The target is an N-acetyltransferase from Bacilli.

Target sequence: MEFKFVELGGDAFAFRYDENGKMLAEITWTILGDVMVMDHTYVSPDLRGQGVAKKILDRAADYAREQDLKMEPVCSYVVTAFERYKEYEDVKV

Starting minibinder sequence: DEELREELEQILQDLKRAARAHMERAKRRGASERDYEQIAELFRRILRRNVKRIAREHGLSEEEAERIIDILFEKILEEMEEVLRQ

Predicted structure:
Amino acid sequence: MEFKFVELGGDAFAFRYDENGKMLAEITWTILGDVMVMDHTYVSPDLRGQGVAKKILDRAADYAREQDLKMEPVCSYVVTAFERYKEYEDVKV
Amino acid sequence: DEELREELEQILQDLKRAARAHMERAKRRGASERDYEQIAELFRRILRRNVKRIAREHGLSEEEAERIIDILFEKILEEMEEVLRQ
Repeated sequence: MEFKFVELGGDAFAFRYDENGKMLAEITWTILGDVMVMDHTYVSPDLRGQGVAKKILDRAADYAREQDLKMEPVCSYVVTAFERYKEYEDVKV
Repeated sequence: DEELREELEQILQDLKRAARAHMERAKRRGASERDYEQIAELFRRILRRNVKRIAREHGLSEEEAERIIDILFEKILEEMEEVLRQ
């Protein structure tokens, strides 16, 4: 599953997954200095049960590591994931 | 409608929590008034993007969306001002 990097305009960005011309998943953030403010996560019901929300968050975390950025959990999925999984400790604000 | 209200309340609570955290960190490092204004502007942009998406999903007009943005941003700003008063 490949997530495409998308510029949303201004200081906002996303990773998206499209299938057959339909956007089925995305995670979005806005940059504040060296922080990615993670404000929205969407996964289509069509992808239910495949762990896509975790996969797309993992892609955003790898991007943060690559760019020396930190991640601020705002949307409820990312808040919950950062509490549940220890592997994000290196990218937490 | 109930779904609309729930989505707006969720984004409001998420943004209030994040805005407070950013303000607290900025205050601890002795940030300037310009820095606080930049944080407020950031959260207004995030709020606008999310409310416009929600408004589109529920068939609201641009004018209705802008009113919602103004109302919700006042609540976020109040949260941020409380940090500065502590």

All structures and binding outcomes here are computed predictions that would need confirming by experiment.

## Variant 1: I11L/A18N

The binder with I11L/A18N is a weaker predicted hit than the running best, which is the starting design. Both replacements lie in binder helix 1, where I11 grazes target D39 and A18 rests against target V74. The variant cannot be placed reliably on the target. A larger, polar asparagine may fit poorly beside the valine, though its effect is not separated from that of I11L. Neither replacement is kept.

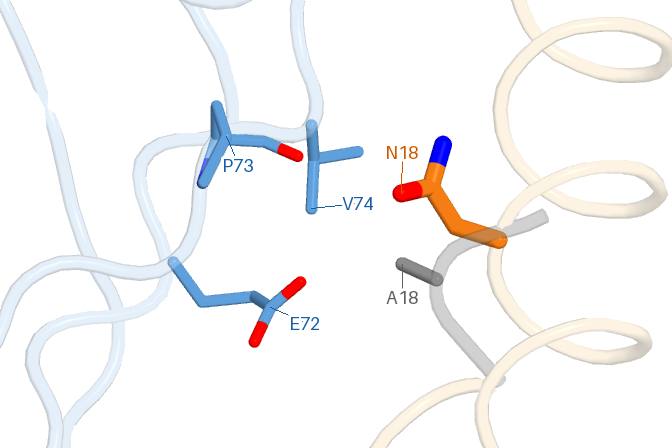
A18N beside target E72, P73 and V74, with the old side chain in gray, the new one in orange and target residues in blue. In every panel, a dashed line is a polar contact in that particular model; only those that persist from model to model count as bonds in the text.

## Variant 2: L42V/F43Y

In this binder, L42V/F43Y greatly boosts predicted binding. On helix 2, L42 lies against target T30 and L32, while the shorter V42 keeps only L32. F43 has no stable partner, but Y43, with its added hydroxyl, reaches target V37.

Elsewhere, binder I39 meets target L32, binder N50 gains a hydrogen bond to target D39, and binder H22 trades target E72 for V35. The pair may seat helix 2 better on the target's strands, although neither replacement can be credited alone. This variant becomes the running best.

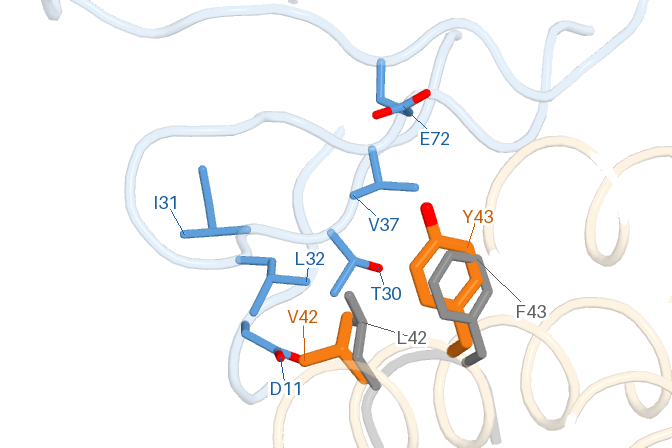
L42V/F43Y among target D11, T30, L32 and V37.

## Variant 3: L15N/A21F

With L15N/A21F applied, binding is expected to be reduced. These helix 1 positions only skim the target before and after, 15 at target V74 and 21 at target E72. Binder H22, however, loses target V35. Exchanging leucine for a polar residue that is less suited to helices could unsettle the binder's own packing, but the contacts do not establish a cause. The running best stands.

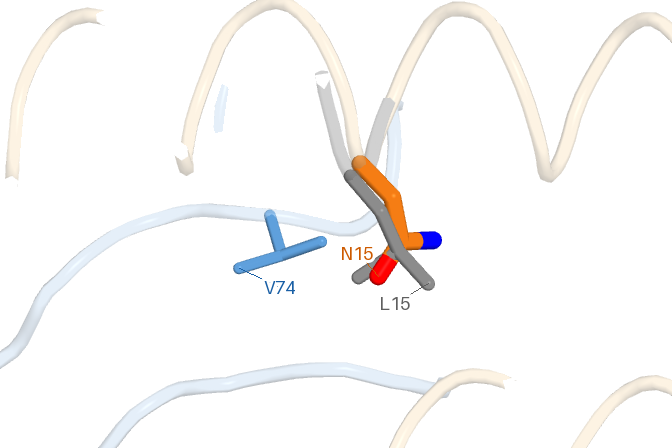
L15N near target V74.

## Variant 4: R17S/A18V

The modelled effect of R17S/A18V on target engagement is a large reduction. In the running best, both helix 1 residues address target V74 in a loop: R17 hydrogen-bonds to its backbone and A18 sits against it. The variant has no dependable binding geometry. Serine is probably too short for that bond, and branched valine may crowd the loop. Both replacements are dropped.

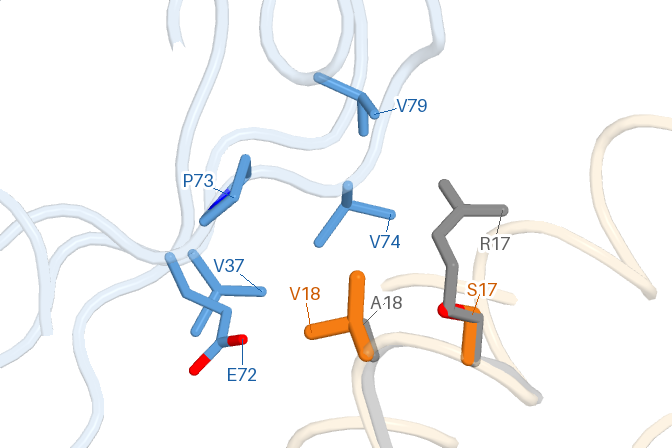
R17S/A18V laid onto the earlier design's pose, near target E72, P73 and V74.

## Variant 5: Y43I/N50H

Predicted binding after Y43I/N50H is much weaker. On helix 2, I43 loses the tyrosine's contact with target V37. H50 preserves the hydrogen bond to target D39 and adds packing against target D39 and H40. Meanwhile, binder R53 loses its hydrogen bond to target H40, and binder I39 leaves target L32. Isoleucine may lack the reach needed at 43, and the histidine ring may disturb R53, so added contacts at one position need not mean a better interface. The pair is not kept.

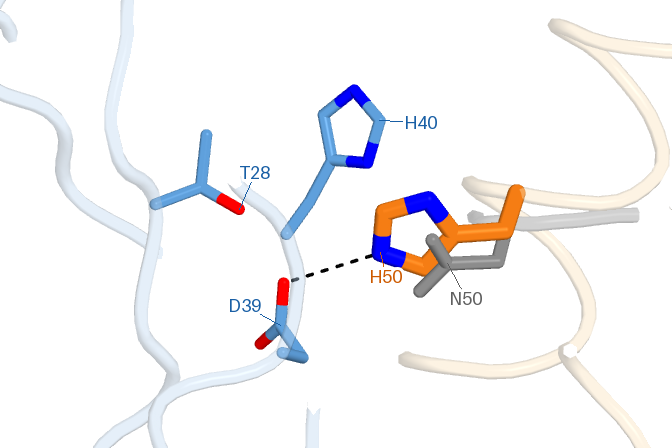
N50H beside target T28, D39 and H40.

## Variant 6: D14W/Q38I

Were the binder to take on D14W/Q38I, the computed result would be a large loss of binding. D14 on helix 1 contacts target V74, while Q38 on helix 2 just brushes target L32. No reliable complex emerges after the replacements. Tryptophan may be too bulky for the space beside the V74 loop, though Q38I could also contribute. The running best is unchanged.

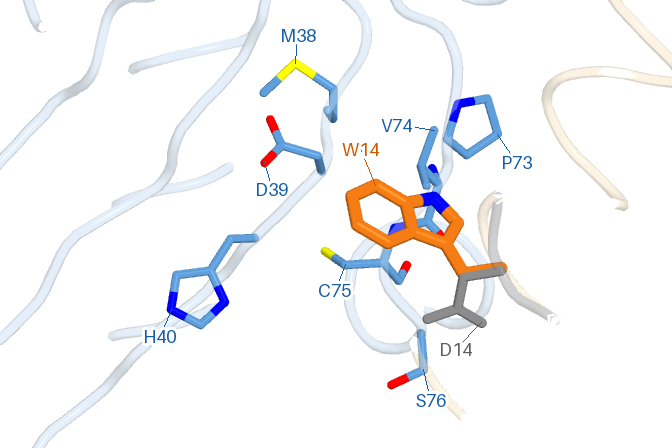
D14W laid onto the earlier design's pose, near target H40, V74, C75 and S76.

## Variant 7: H22N/R25K

The binder with H22N/R25K is predicted to be a weaker hit than the running best. On helix 1, H22 covers target L32 and V35, whereas N22 hydrogen-bonds to target E72. R25 makes a salt bridge with that glutamate and leans on target V93, but K25 loses the bridge and hardly reaches V93. Binder Y43 also loses target V37. The new hydrogen bond apparently fails to repay these losses, and positive charge alone does not preserve the bridge. Neither replacement carries forward.

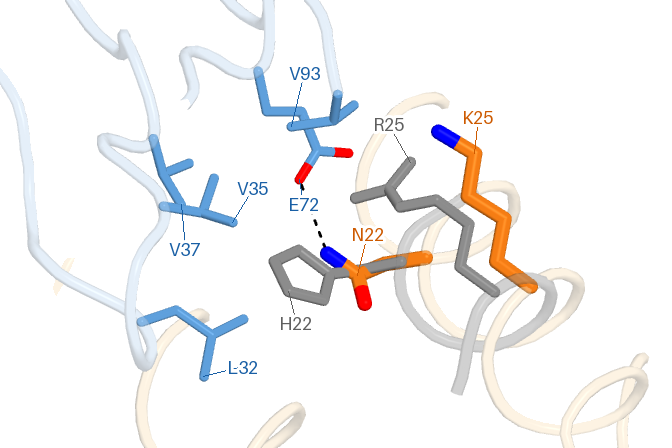
H22N/R25K with target L32, V35, V37, E72 and V93.

## Variant 8: R49E/R53L

In this binder, R49E/R53L sharply reduces modelled binding. On helix 2, R49 hydrogen-bonds to target T30 and forms a salt bridge with target D39, while R53 lies against target H40 and hydrogen-bonds to it. The variant's placement is uncertain. Glutamate would plausibly repel D39, and a leucine side chain cannot make the bond to H40. Both arginines stay.

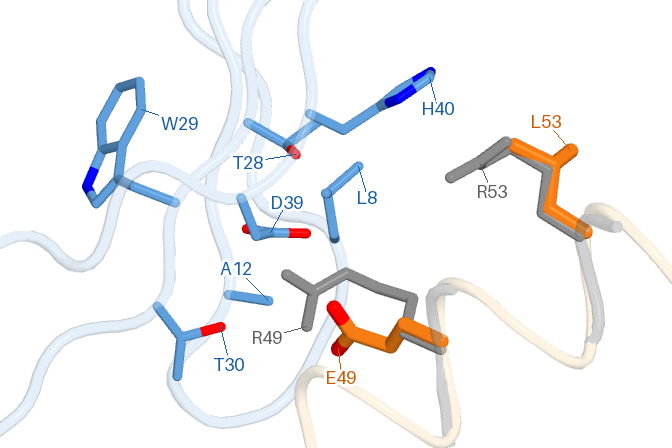
R49E/R53L laid onto the earlier design's pose, facing target T30, D39 and H40.

## Variant 9: D14W/R25H

With D14W/R25H applied, binding is predicted to fall steeply. Beforehand, binder D14 touches target V74, and binder R25 engages target E72 and V93. Afterwards, no trustworthy arrangement is found. Histidine, shorter and mostly neutral, is probably a poor substitute in the E72 salt bridge. D14W again accompanies a large loss, but again is not isolated. The pair is discarded.

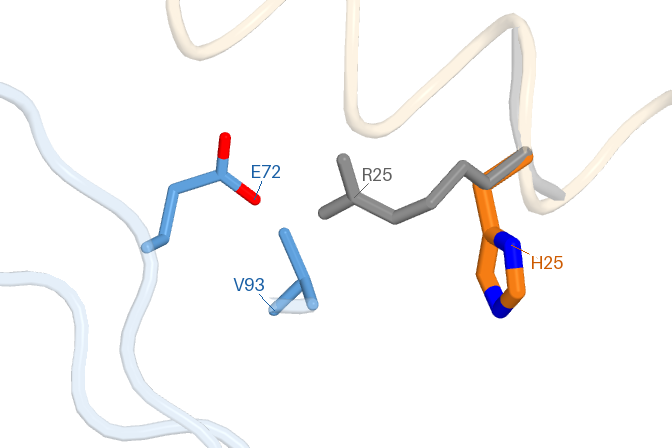
R25H laid onto the earlier design's pose, beside target E72 and V93.

## Variant 10: Y43R/R53H

The predicted effect of Y43R/R53H is much poorer target engagement. The replacements remove the tyrosine on target V37 and the arginine bonded to target H40, and the resulting complex is too uncertain to assign contacts. A charge at 43 may be unwelcome beside nonpolar valine, and histidine at 53 may fall short of H40. The running best remains variant 2.

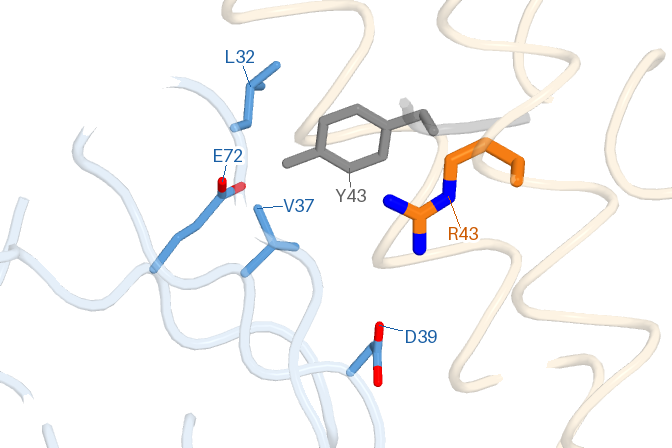
Y43R among target L32, V37, D39 and E72.

## Variant 11: H22R/F73W

Computed binding after H22R/F73W is stronger. Binder R22 retains the histidine's contact with target L32 but not with V35. Position 73, on binder helix 3, has no lasting target contact as either phenylalanine or tryptophan. The contacts do not explain the gain. Arginine might suit the charge of nearby target E72, or tryptophan might support the binder's fold. Both replacements enter the running best.

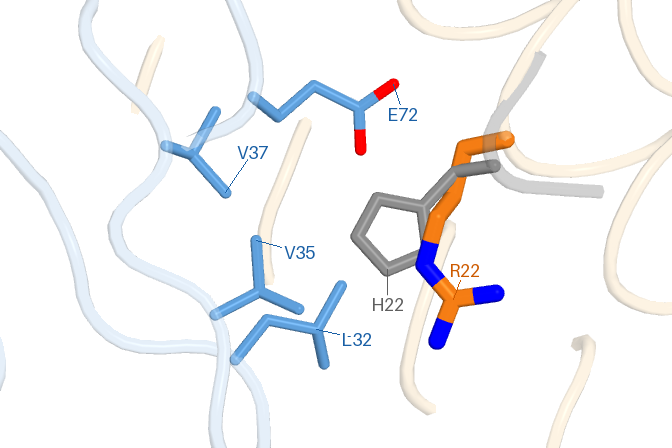
H22R near target L32, V35, V37 and E72.

## Variant 12: Q38E/K52R

Were the binder to take on Q38E/K52R, little change in binding would be expected. On helix 2, glutamate at 38 rests on target L32 as the similarly shaped glutamine does. Position 52 remains positive and has no persistent target partner, so both replacements seem conservative here. Variant 11 remains the running best.

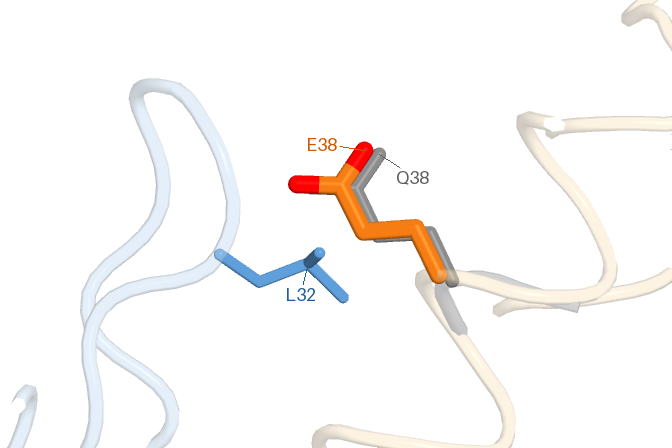
Q38E beside target L32.

## Variant 13: D1S/Q38E

The binder with D1S/Q38E is a predicted hit comparable to the running best. Neither D1 nor S1, at the binder's N-terminus, holds a target contact. E38 again keeps the contact with target L32, suggesting that it depends more on shape than on charge. This variant is not adopted.

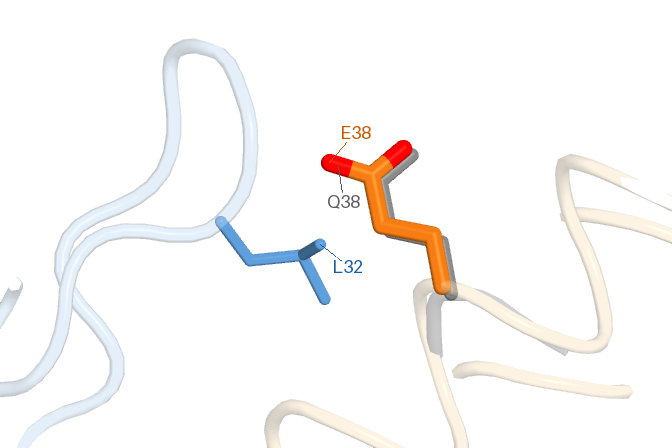
Q38E and the neighboring target residue L32.

## Variant 14: R17L/Y43W

In this binder, R17L/Y43W leaves predicted binding about the same. L17 gives up the hydrogen bond to the target V74 backbone, while W43 maintains packing against target V37. Binder D14 gains a hydrogen bond to the target S76 backbone, and binder R22 gains packing and a salt bridge with target E72. These may offset the lost bond, so R17 appears replaceable in this setting. The running best keeps R17 and Y43.

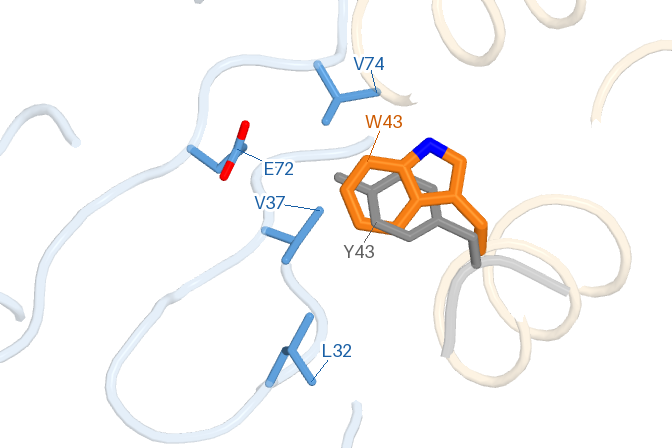
Y43W with target L32, V37, E72 and V74.

## Variant 15: I39M/R53K

With I39M/R53K applied, modelled binding is greatly reduced. In the running best, I39 only grazes target L32, while R53 supplies packing and a hydrogen bond to target H40. The variant finds no convincing docked position. Lysine keeps the charge but lacks arginine's flat guanidinium group, which may matter against a histidine ring. Variants with leucine, histidine and lysine at 53 all fare badly, although each carries a second replacement. The pair is dropped.

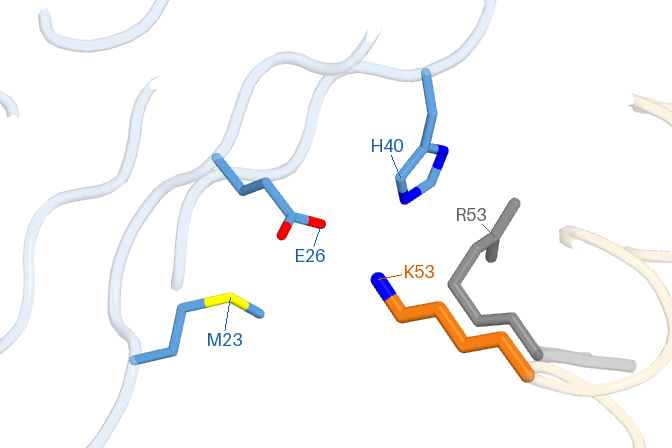
R53K near target M23, E26 and H40.

## Variant 16: A18G/Q38E

The computed effect of A18G/Q38E is improved target engagement. Where A18 presses on target V74, G18 only skims target E72 and V74, and binder D14 picks up target C75. E38 stays on target L32. Removing the methyl group may let helix 1 settle against the loop, consistent with the losses in variants carrying larger residues at 18. The neutral results of variants 12 and 13 point toward A18G, although it is not tested alone. Both replacements join the running best.

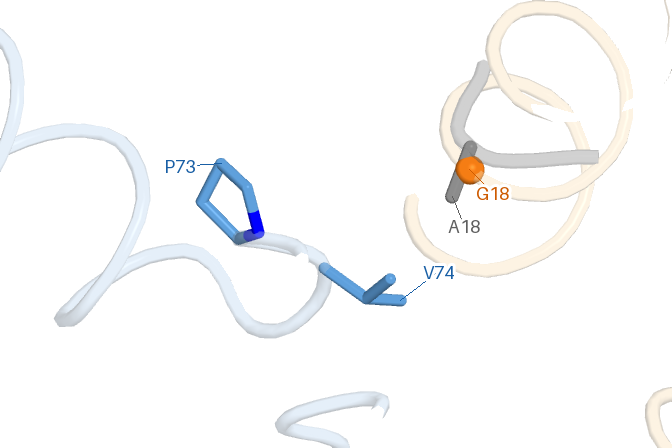
A18G beside target P73 and V74.

## Variant 17: V42A/K52R

Predicted binding after V42A/K52R is essentially the same. Like valine, alanine at 42 reaches target L32, although binder E38 loses its contact there. Position 52 still has no regular target partner. A small nonpolar side chain seems sufficient at 42, but neither replacement is carried forward.

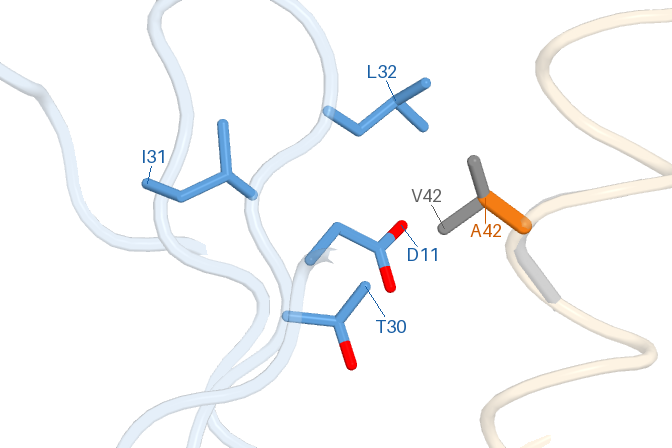
V42A among target D11, T30, I31 and L32.

## Overall best design

Variant 16 is the overall best, carrying A18G/H22R/Q38E/L42V/F43Y/F73W relative to the start. Its predicted binding is far better, and its interface is modelled with confidence.

Final sequence: DEELREELEQILQDLKRGARARMERAKRRGASERDYEEIAEVYRRILRRNVKRIAREHGLSEEEAERIIDILWEKILEEMEEVLRQ

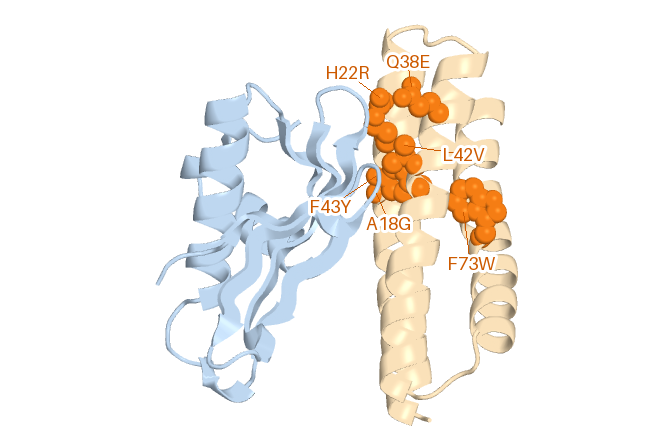
The final complex, with the target in pale blue, the binder in pale orange and side chains that differ from the start as orange spheres.

## What this target wants from a binder

The predictions favor arginines along binder helix 2: R45 pairs with target D11, R49 with target T30 and D39, and R53 with target H40. Binder N50 adds a hydrogen bond to D39. Beside this polar network, binder E38, I39 and V42 gather around target L32, while binder I46 spans target T30, V37 and D39. A small nonpolar residue suits 42, and tyrosine or tryptophan at 43 reaches target V37.

On helix 1, the favored design places R22 on target L32 and R25 on target E72 and V93. The target loop at V74 and C75 is met by compact D14, a backbone hydrogen bond from R17 and very little bulk at 18.

Because the replacements come in pairs, individual preferences remain inferences. The predictions argue against replacing binder R25, R49 or R53, and even lysine accompanies losses at 25 and 53. They also disfavor tryptophan at 14, asparagine or valine at 18, and isoleucine or arginine at 43.